Interviewer: A helix glutamate sits beside hydrophobic strand residues at this site on the target, a muconolactone isomerase domain-containing protein from Cyanobacteriota. The binder is a nanobody, numbered sequentially rather than by an antibody scheme.

The target sequence is: MNRYMVEVTLSGVDPNQFETLAAKEQEVVAELTKTGFIEQIYVRNDLSGAYLVVEERDESYVRQQFNRFPLFPYMTLKLVQLQNQS

The starting nanobody is: QVQLQESGGGLVQAGGSLRLSCAASGRFFYILGMGWFRQAPGKEREFVATINFYDDKTYYTDSVKGRFTISRDNAKNTVYLQMNSLKPDDTAVYYCAARFNPRLDPRNQNNYNYWGQGTQVTVSS

Computed backbone of the complex, before any changes:
Amino acid sequence: MNRYMVEVTLSGVDPNQFETLAAKEQEVVAELTKTGFIEQIYVRNDLSGAYLVVEERDESYVRQQFNRFPLFPYMTLKLVQLQNQS
Amino acid sequence: QVQLQESGGGLVQAGGSLRLSCAASGRFFYILGMGWFRQAPGKEREFVATINFYDDKTYYTDSVKGRFTISRDNAKNTVYLQMNSLKPDDTAVYYCAARFNPRLDPRNQNNYNYWGQGTQVTVSS
Repeated sequence: MNRYMVEVTLSGVDPNQFETLAAKEQEVVAELTKTGFIEQIYVRNDLSGAYLVVEERDESYVRQQFNRFPLFPYMTLKLVQLQNQS
Repeated sequence: QVQLQESGGGLVQAGGSLRLSCAASGRFFYILGMGWFRQAPGKEREFVATINFYDDKTYYTDSVKGRFTISRDNAKNTVYLQMNSLKPDDTAVYYCAARFNPRLDPRNQNNYNYWGQGTQVTVSS
């Protein structure tokens, strides 16, 4: 299992759809926190995105988990692998 | 922007009950817990209760255990604080707060990202 910092940037979200999509995304985030995929979350002050510390087998599995987010079509993701904590 | 709106405060006799509500509205991202803090005149704001949205685990300060119950509406970003057997020492402004990070201590007010304006609870003897 590897740890990643995932930088999420949102763009192009239809304002009329955002509240509905964000509510559904909240449910996915809660589920993925419970499974242990999401370890930490930091939301940007301007709400343009967030930074997530996640744990998964590799980058392809990380990206697969992000497909579950309703806001995924509007995300740009940058992944950086972190050292594992002992 | 996330806005938190408290309701349900007021004046009640000792031994009575009140139910506080807090609703999160507006544009928000990744709320994973909500809770309540209170501040009596001349005192520092103190932790009361919080609930995790991802596993529904609850935490209470010792002075309210057995009397206060925190709960939430699963379909909404709304939390409730049922306050029973109220005492004059419970008199305070009660603040709702919301947090993103599941790994930080939920009793520490510095780990909360959004705050309501507060609602007054007054318990008369």

What meets that glutamate?

Designer: Binder Y30, in CDR1, hydrogen-bonds to it, target E25, and rests against target V29, I41, V43 and A50. CDR3 lies along the target strand from E39 to V43. All structures and binding outcomes here are computer predictions, not measurements.

Interviewer: Take the binder mutant F53→L/N101→K. F53 grazes target Q26 and A30, while N101 touches target Q40 and hydrogen-bonds to Y42.

Designer: Affinity is expected to stay about the same, so the start remains the running best. K101 leans on target Y42 without the hydrogen bond, and small gains elsewhere may offset the losses.

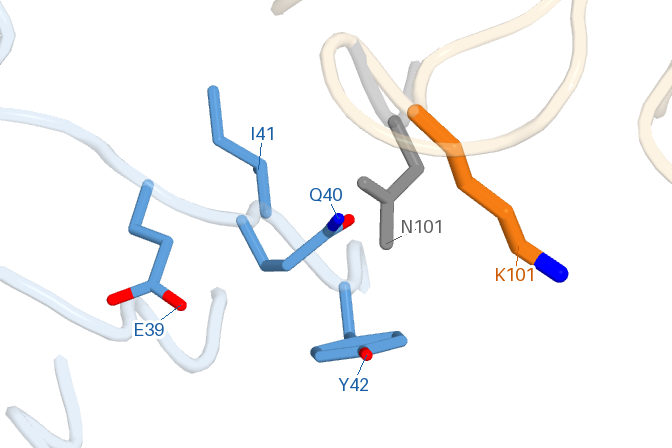
Binder N101→K near target Q40 and Y42, with the old side chain gray, the new one orange and target residues blue. In every panel, a dashed line is a polar contact in that particular model; only those that persist from model to model count as bonds in the text.

Interviewer: What about F28→I/L104→K? Neither original residue has a steady target contact.

Designer: No real change in affinity is predicted, and neither is kept. I28 only brushes target A22, and K104 target Y42, probably too lightly to matter.

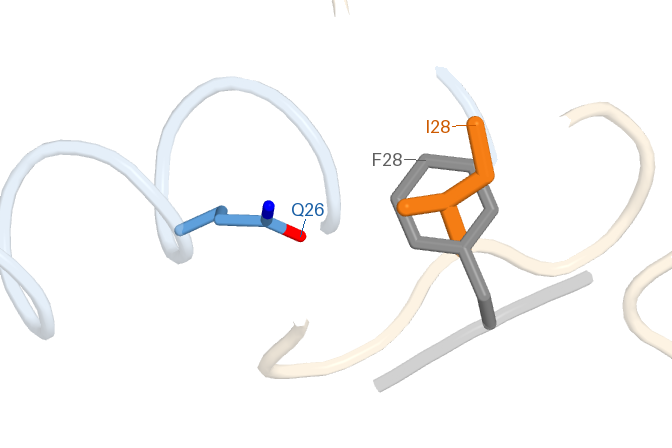
Binder F28→I, shown with target Q26.

Interviewer: And F53→L/R107→Y? F53 skims the target helix, and R107, in CDR3, has no lasting contact.

Designer: This pair is expected to enhance affinity and becomes the running best. L53 just reaches target A30 and Y107 finds no steady partner, so the contacts don't explain the gain.

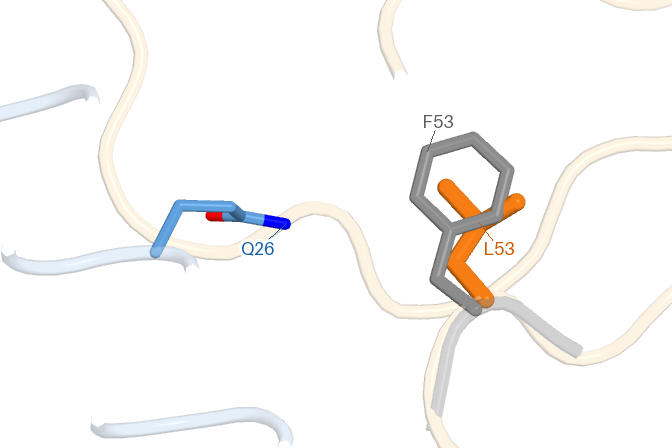
Binder F53→L, shown with target Q26.

Interviewer: In CDR3, P102 rests on target T33, while R103 hydrogen-bonds to that residue's backbone and touches target E39. What does P102→A/R103→K do?

Designer: Predicted affinity holds level, so the running best stands. A102 makes a backbone hydrogen bond with target E39, and K103 a salt bridge to it. These may merely replace what is lost at T33.

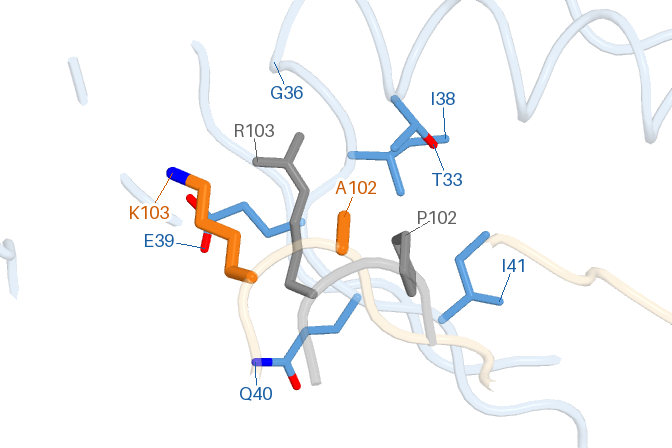
Binder P102→A/R103→K near target T33, E39 and Q40.

Interviewer: How about G26→A, where the CDR1 glycine has no stable contact?

Designer: It is expected to leave affinity much as it is, and isn't kept. The added methyl grazes target E19, while binder R27 comes away from target F18 and L47.

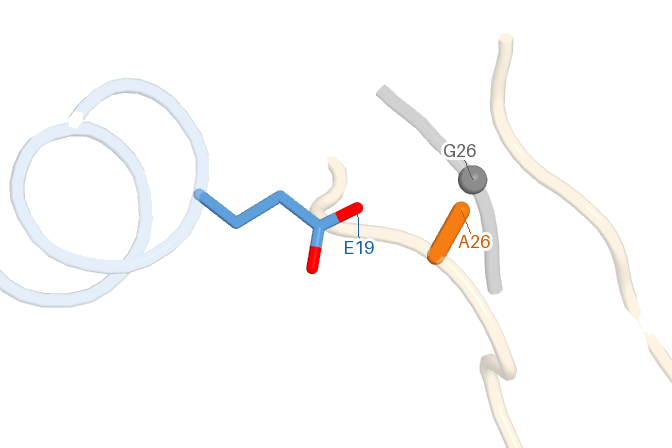
Binder G26→A beside target E19.

Interviewer: Consider R27→T/L53→F. R27 lies against target F18 and L47, and L53 brushes target A30.

Designer: That is expected to reduce affinity. T27 hardly reaches either partner, and F53 has no steady contact. Threonine may be too short to replace arginine's long aliphatic stem, though the two mutations aren't separated.

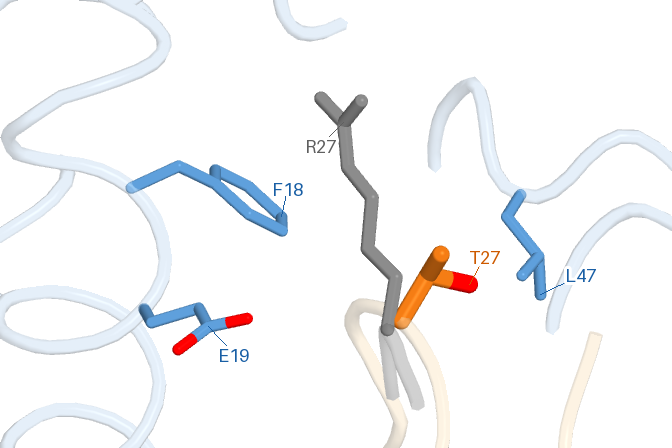
Binder R27→T near target F18, E19 and L47.

Interviewer: Binder F29 sits against target L10 and V43. What happens with F29→L?

Designer: The mutation is expected to enhance affinity, and it is carried forward. L29 contacts target F18, V43 and L47. A branched aliphatic side chain plausibly fits this hydrophobic patch more easily than a rigid ring.

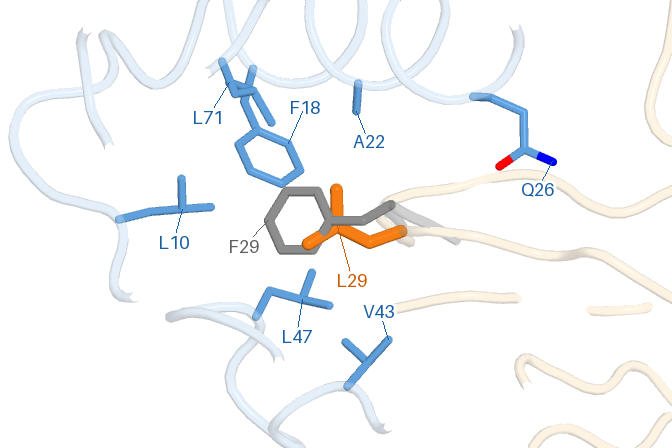
Binder F29→L among target L10, F18, V43 and L47.

Interviewer: And L32→F? That CDR1 leucine touches target V29, A30, T33 and I41.

Designer: A large reduction in affinity is expected. The mutant can't be placed reliably on the target, so there are no new contacts to read. Perhaps the space between helix and strand is too tight for a ring.

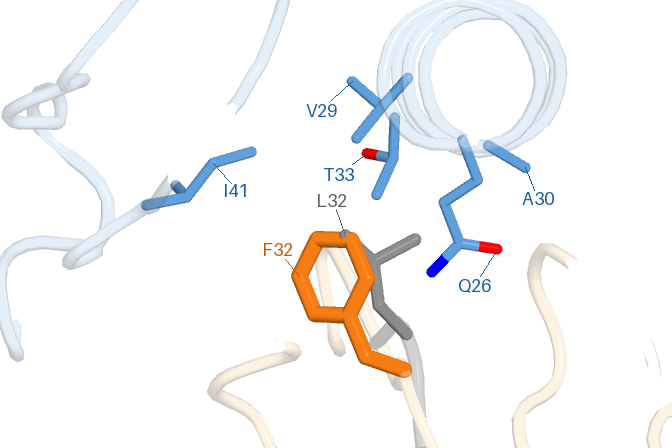
Binder L32→F near target V29, A30, T33 and I41.

Interviewer: What of F100→A/L104→K? F100 covers target I41, Y42 and V43, and L104 grazes Y42.

Designer: Together they are expected to enhance affinity, and both join the running best. A100 only skims target I41 and V43, K104 skims target Q40 and Y42, and binder Y30 loses its backbone hydrogen bond to target Q26. Removing the ring may relieve crowding, but neither mutation can take sole credit.

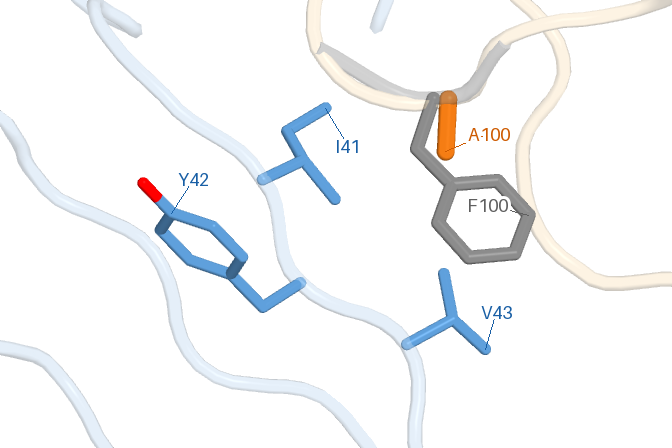
Binder F100→A beside target I41, Y42 and V43.

Interviewer: Binder L29 now rests on target L10 and V43, and the backbone of I31 hydrogen-bonds to target Q26. How does L29→G/I31→M fare?

Designer: It is expected to reduce affinity sharply. M31 keeps the backbone bond, but G29 merely brushes target Q26, and binder R27, Y30 and L32 all lose packing. Glycine may vacate the hydrophobic patch and loosen the loop, although methionine could contribute.

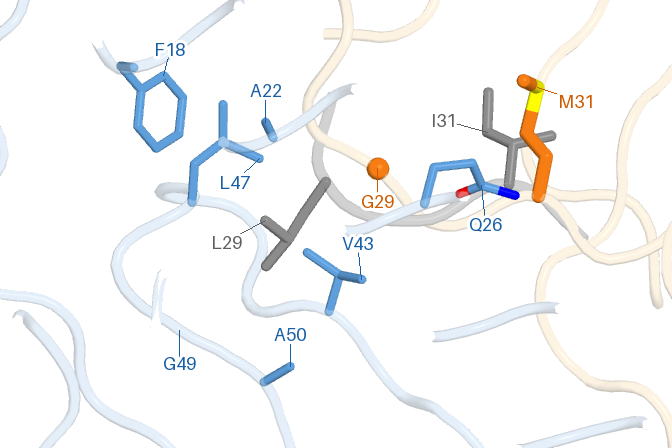
Binder L29→G/I31→M near target F18, Q26, V43 and L47.

Interviewer: Take I31→D/A100→V. I31 has that backbone bond, and A100 lightly touches target I41 and V43.

Designer: Predicted affinity falls steeply, with no dependable binding arrangement. Aspartate brings negative charge near an acidic helix and valine adds branching near the strand, so either might be responsible.

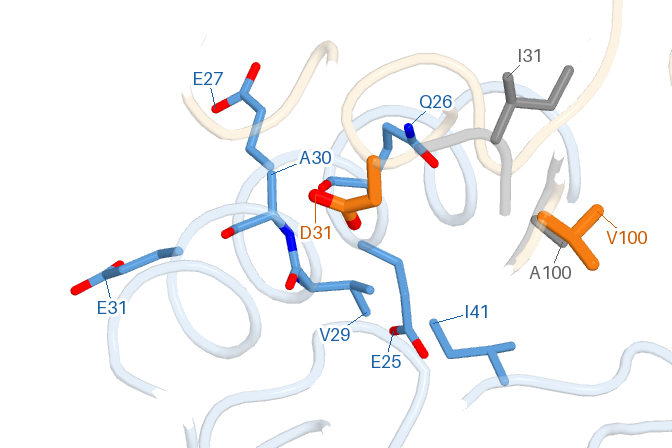
Binder I31→D/A100→V laid onto the earlier design's pose, near target E25, Q26, A30 and I41.

Interviewer: What about I31→Y alone, at the residue whose backbone bonds to target Q26?

Designer: This too is expected to reduce affinity greatly, and its placement is uncertain. The isoleucine side chain seems to matter even though its contact is through the backbone, possibly because it shapes CDR1.

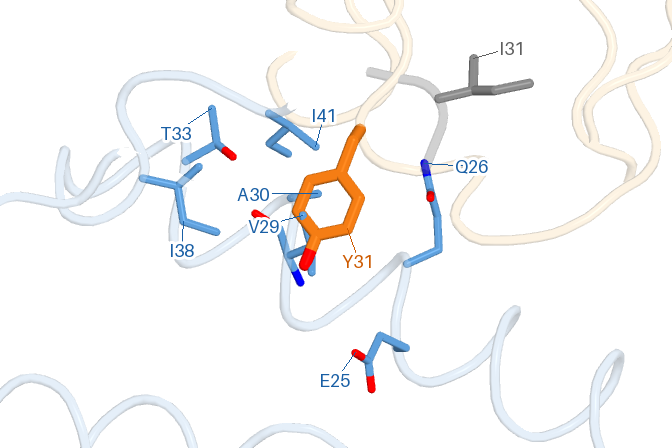
Binder I31→Y laid onto the earlier design's pose, near target Q26, V29, A30 and T33.

Interviewer: And A100→N, where alanine just reaches target I41 and V43?

Designer: Enhanced affinity is expected, making this the running best. N100 settles against target V43 as binder L29 leaves it, and binder Y30 regains its backbone bond to target Q26. Asparagine may be long enough to reach the strand without crowding it.

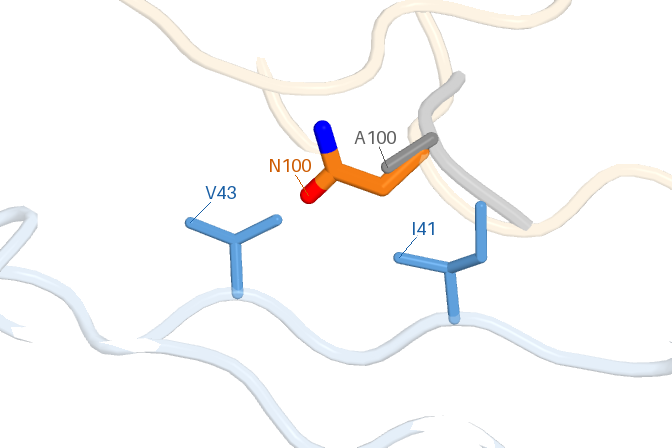
Binder A100→N beside target I41 and V43.

Interviewer: Consider F28→W/Y30→K. F28 grazes target F18, A22 and L47, while Y30 bonds to target E25 and Q26 and spans helix and strand.

Designer: The pair is expected to reduce affinity severely, and no trustworthy complex emerges. Lysine could in principle pair with glutamate, but probably can't replace the ring's hydrophobic packing. The bulkier tryptophan may also interfere.

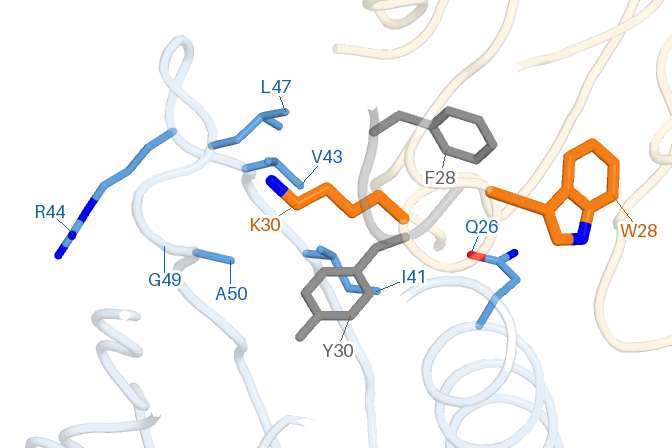
Binder F28→W/Y30→K laid onto the earlier design's pose, near target I41, V43, L47 and A50.

Interviewer: How about R27→L/N101→Y? R27 lies on target F18, and N101 touches target Q40 and hydrogen-bonds to Y42.

Designer: Much lower affinity is predicted. L27 still meets F18, but Y101 only leans on Y42, without the hydrogen bond or the Q40 contact, and binder R103 slips off target E39. That suggests trouble along the strand, without isolating it.

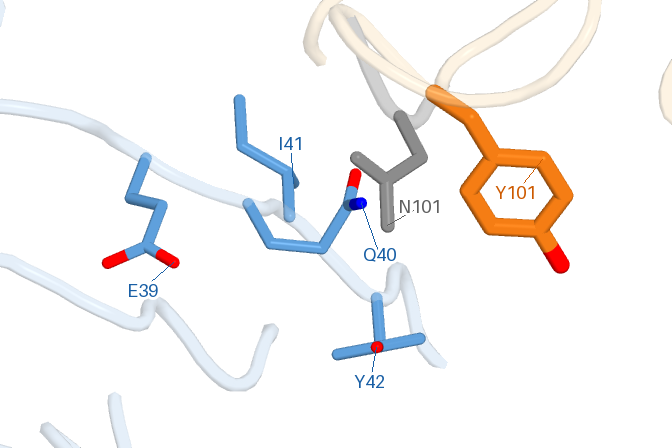
Binder N101→Y near target E39, Q40 and Y42.

Interviewer: What does L32→A/N101→G do? L32 contacts target V29, A30 and I41, and N101 holds target Q40 and Y42.

Designer: It is expected to reduce affinity by a wide margin. A32 has no steady contact, and G101 only skims target I41. Trimming both side chains likely weakens the hold on helix and strand at once.

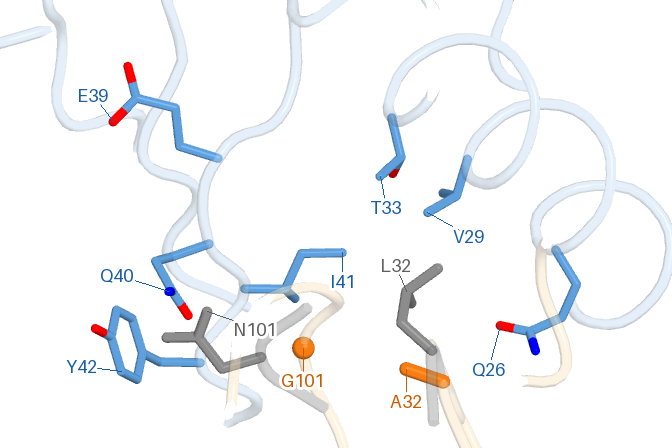
Binder L32→A/N101→G near target V29, Q40, I41 and Y42.

Interviewer: And G26→S/P102→L? G26 brushes target E19, and P102 nestles against target T33, Q40 and I41.

Designer: Expected affinity drops heavily, and the binder has no reliable position. Proline's compact ring may both fit there and brace CDR3, though losing glycine's flexibility could also matter.

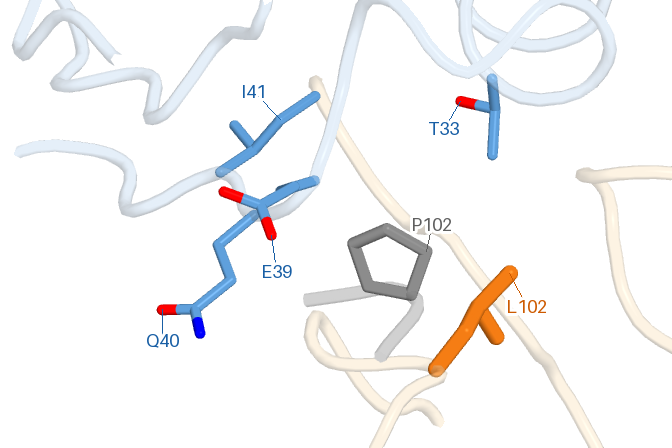
Binder P102→L near target T33, Q40 and I41.

Interviewer: Binder R27 rests on target F18, and K104 grazes target Q40 and Y42. What about R27→E/K104→N?

Designer: This mutant is expected to reduce affinity. Binder E27 still touches F18, while N104 has no lasting contact. Both mutations make the binder more negative, which may suit a site bearing E19, E25 and E39 poorly.

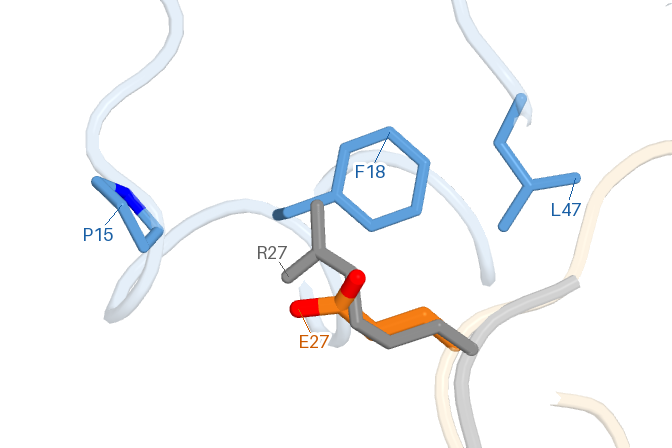
Binder R27→E near target P15, F18 and L47.

Interviewer: What happens with N100→F, where asparagine sits against target V43?

Designer: It is expected to reduce affinity strongly, so N100 stays. The ring covers target I41, Y42 and V43, but binder L32 loses I41. The extra bulk may displace a more useful contact.

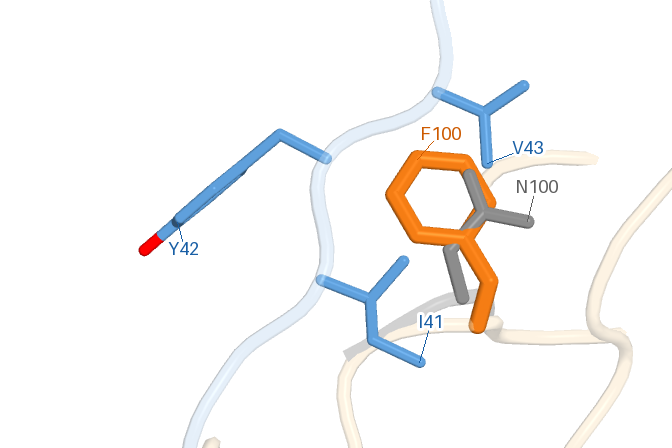
Binder N100→F beside target I41, Y42 and V43.

Interviewer: Which design comes out best overall?

Designer: The one carrying F29→L/F53→L/F100→N/L104→K/R107→Y. It is expected to enhance affinity greatly over the start, and its interface is modelled with confidence.

Its sequence is: QVQLQESGGGLVQAGGSLRLSCAASGRFLYILGMGWFRQAPGKEREFVATINLYDDKTYYTDSVKGRFTISRDNAKNTVYLQMNSLKPDDTAVYYCAARNNPRKDPYNQNNYNYWGQGTQVTVSS

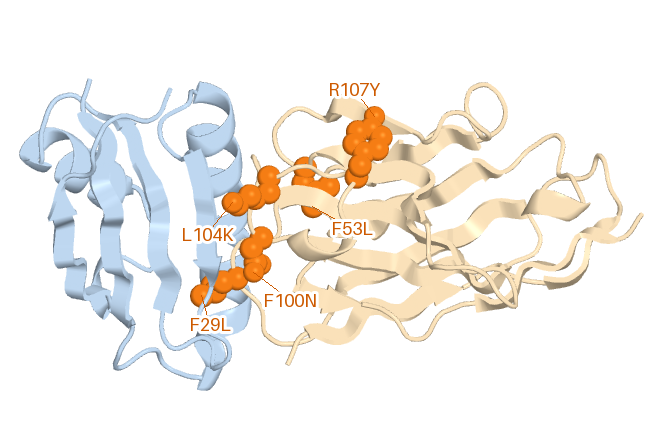
The whole final complex, with the target pale blue, the binder pale orange and side chains that differ from the start as orange spheres.

Interviewer: So what does this target want from a binder?

Designer: The predictions favor a closely fitted, largely hydrophobic CDR1. Binder Y30 bonds to target E25 and bridges helix and strand. Leucine is preferred to phenylalanine both at binder 29, against target F18 and A22, and at binder 32, against target V29, A30 and I41. Binder I31 is worth keeping, as is the long R27 over target F18.

In CDR3 they favor compact residues along the strand: N100 on target V43, N101 bonding to target Y42, and P102 against target T33, Q40 and I41. Binder R103 reaches target E39, and Y54 in CDR2 covers target A30 and T33.

They disfavor phenylalanine at binder 32 or 100 and tyrosine at 31. With less certainty, since those mutations come in pairs, they also disfavor stripping the side chains at 29 or 32, replacing Y30, and adding negative charge.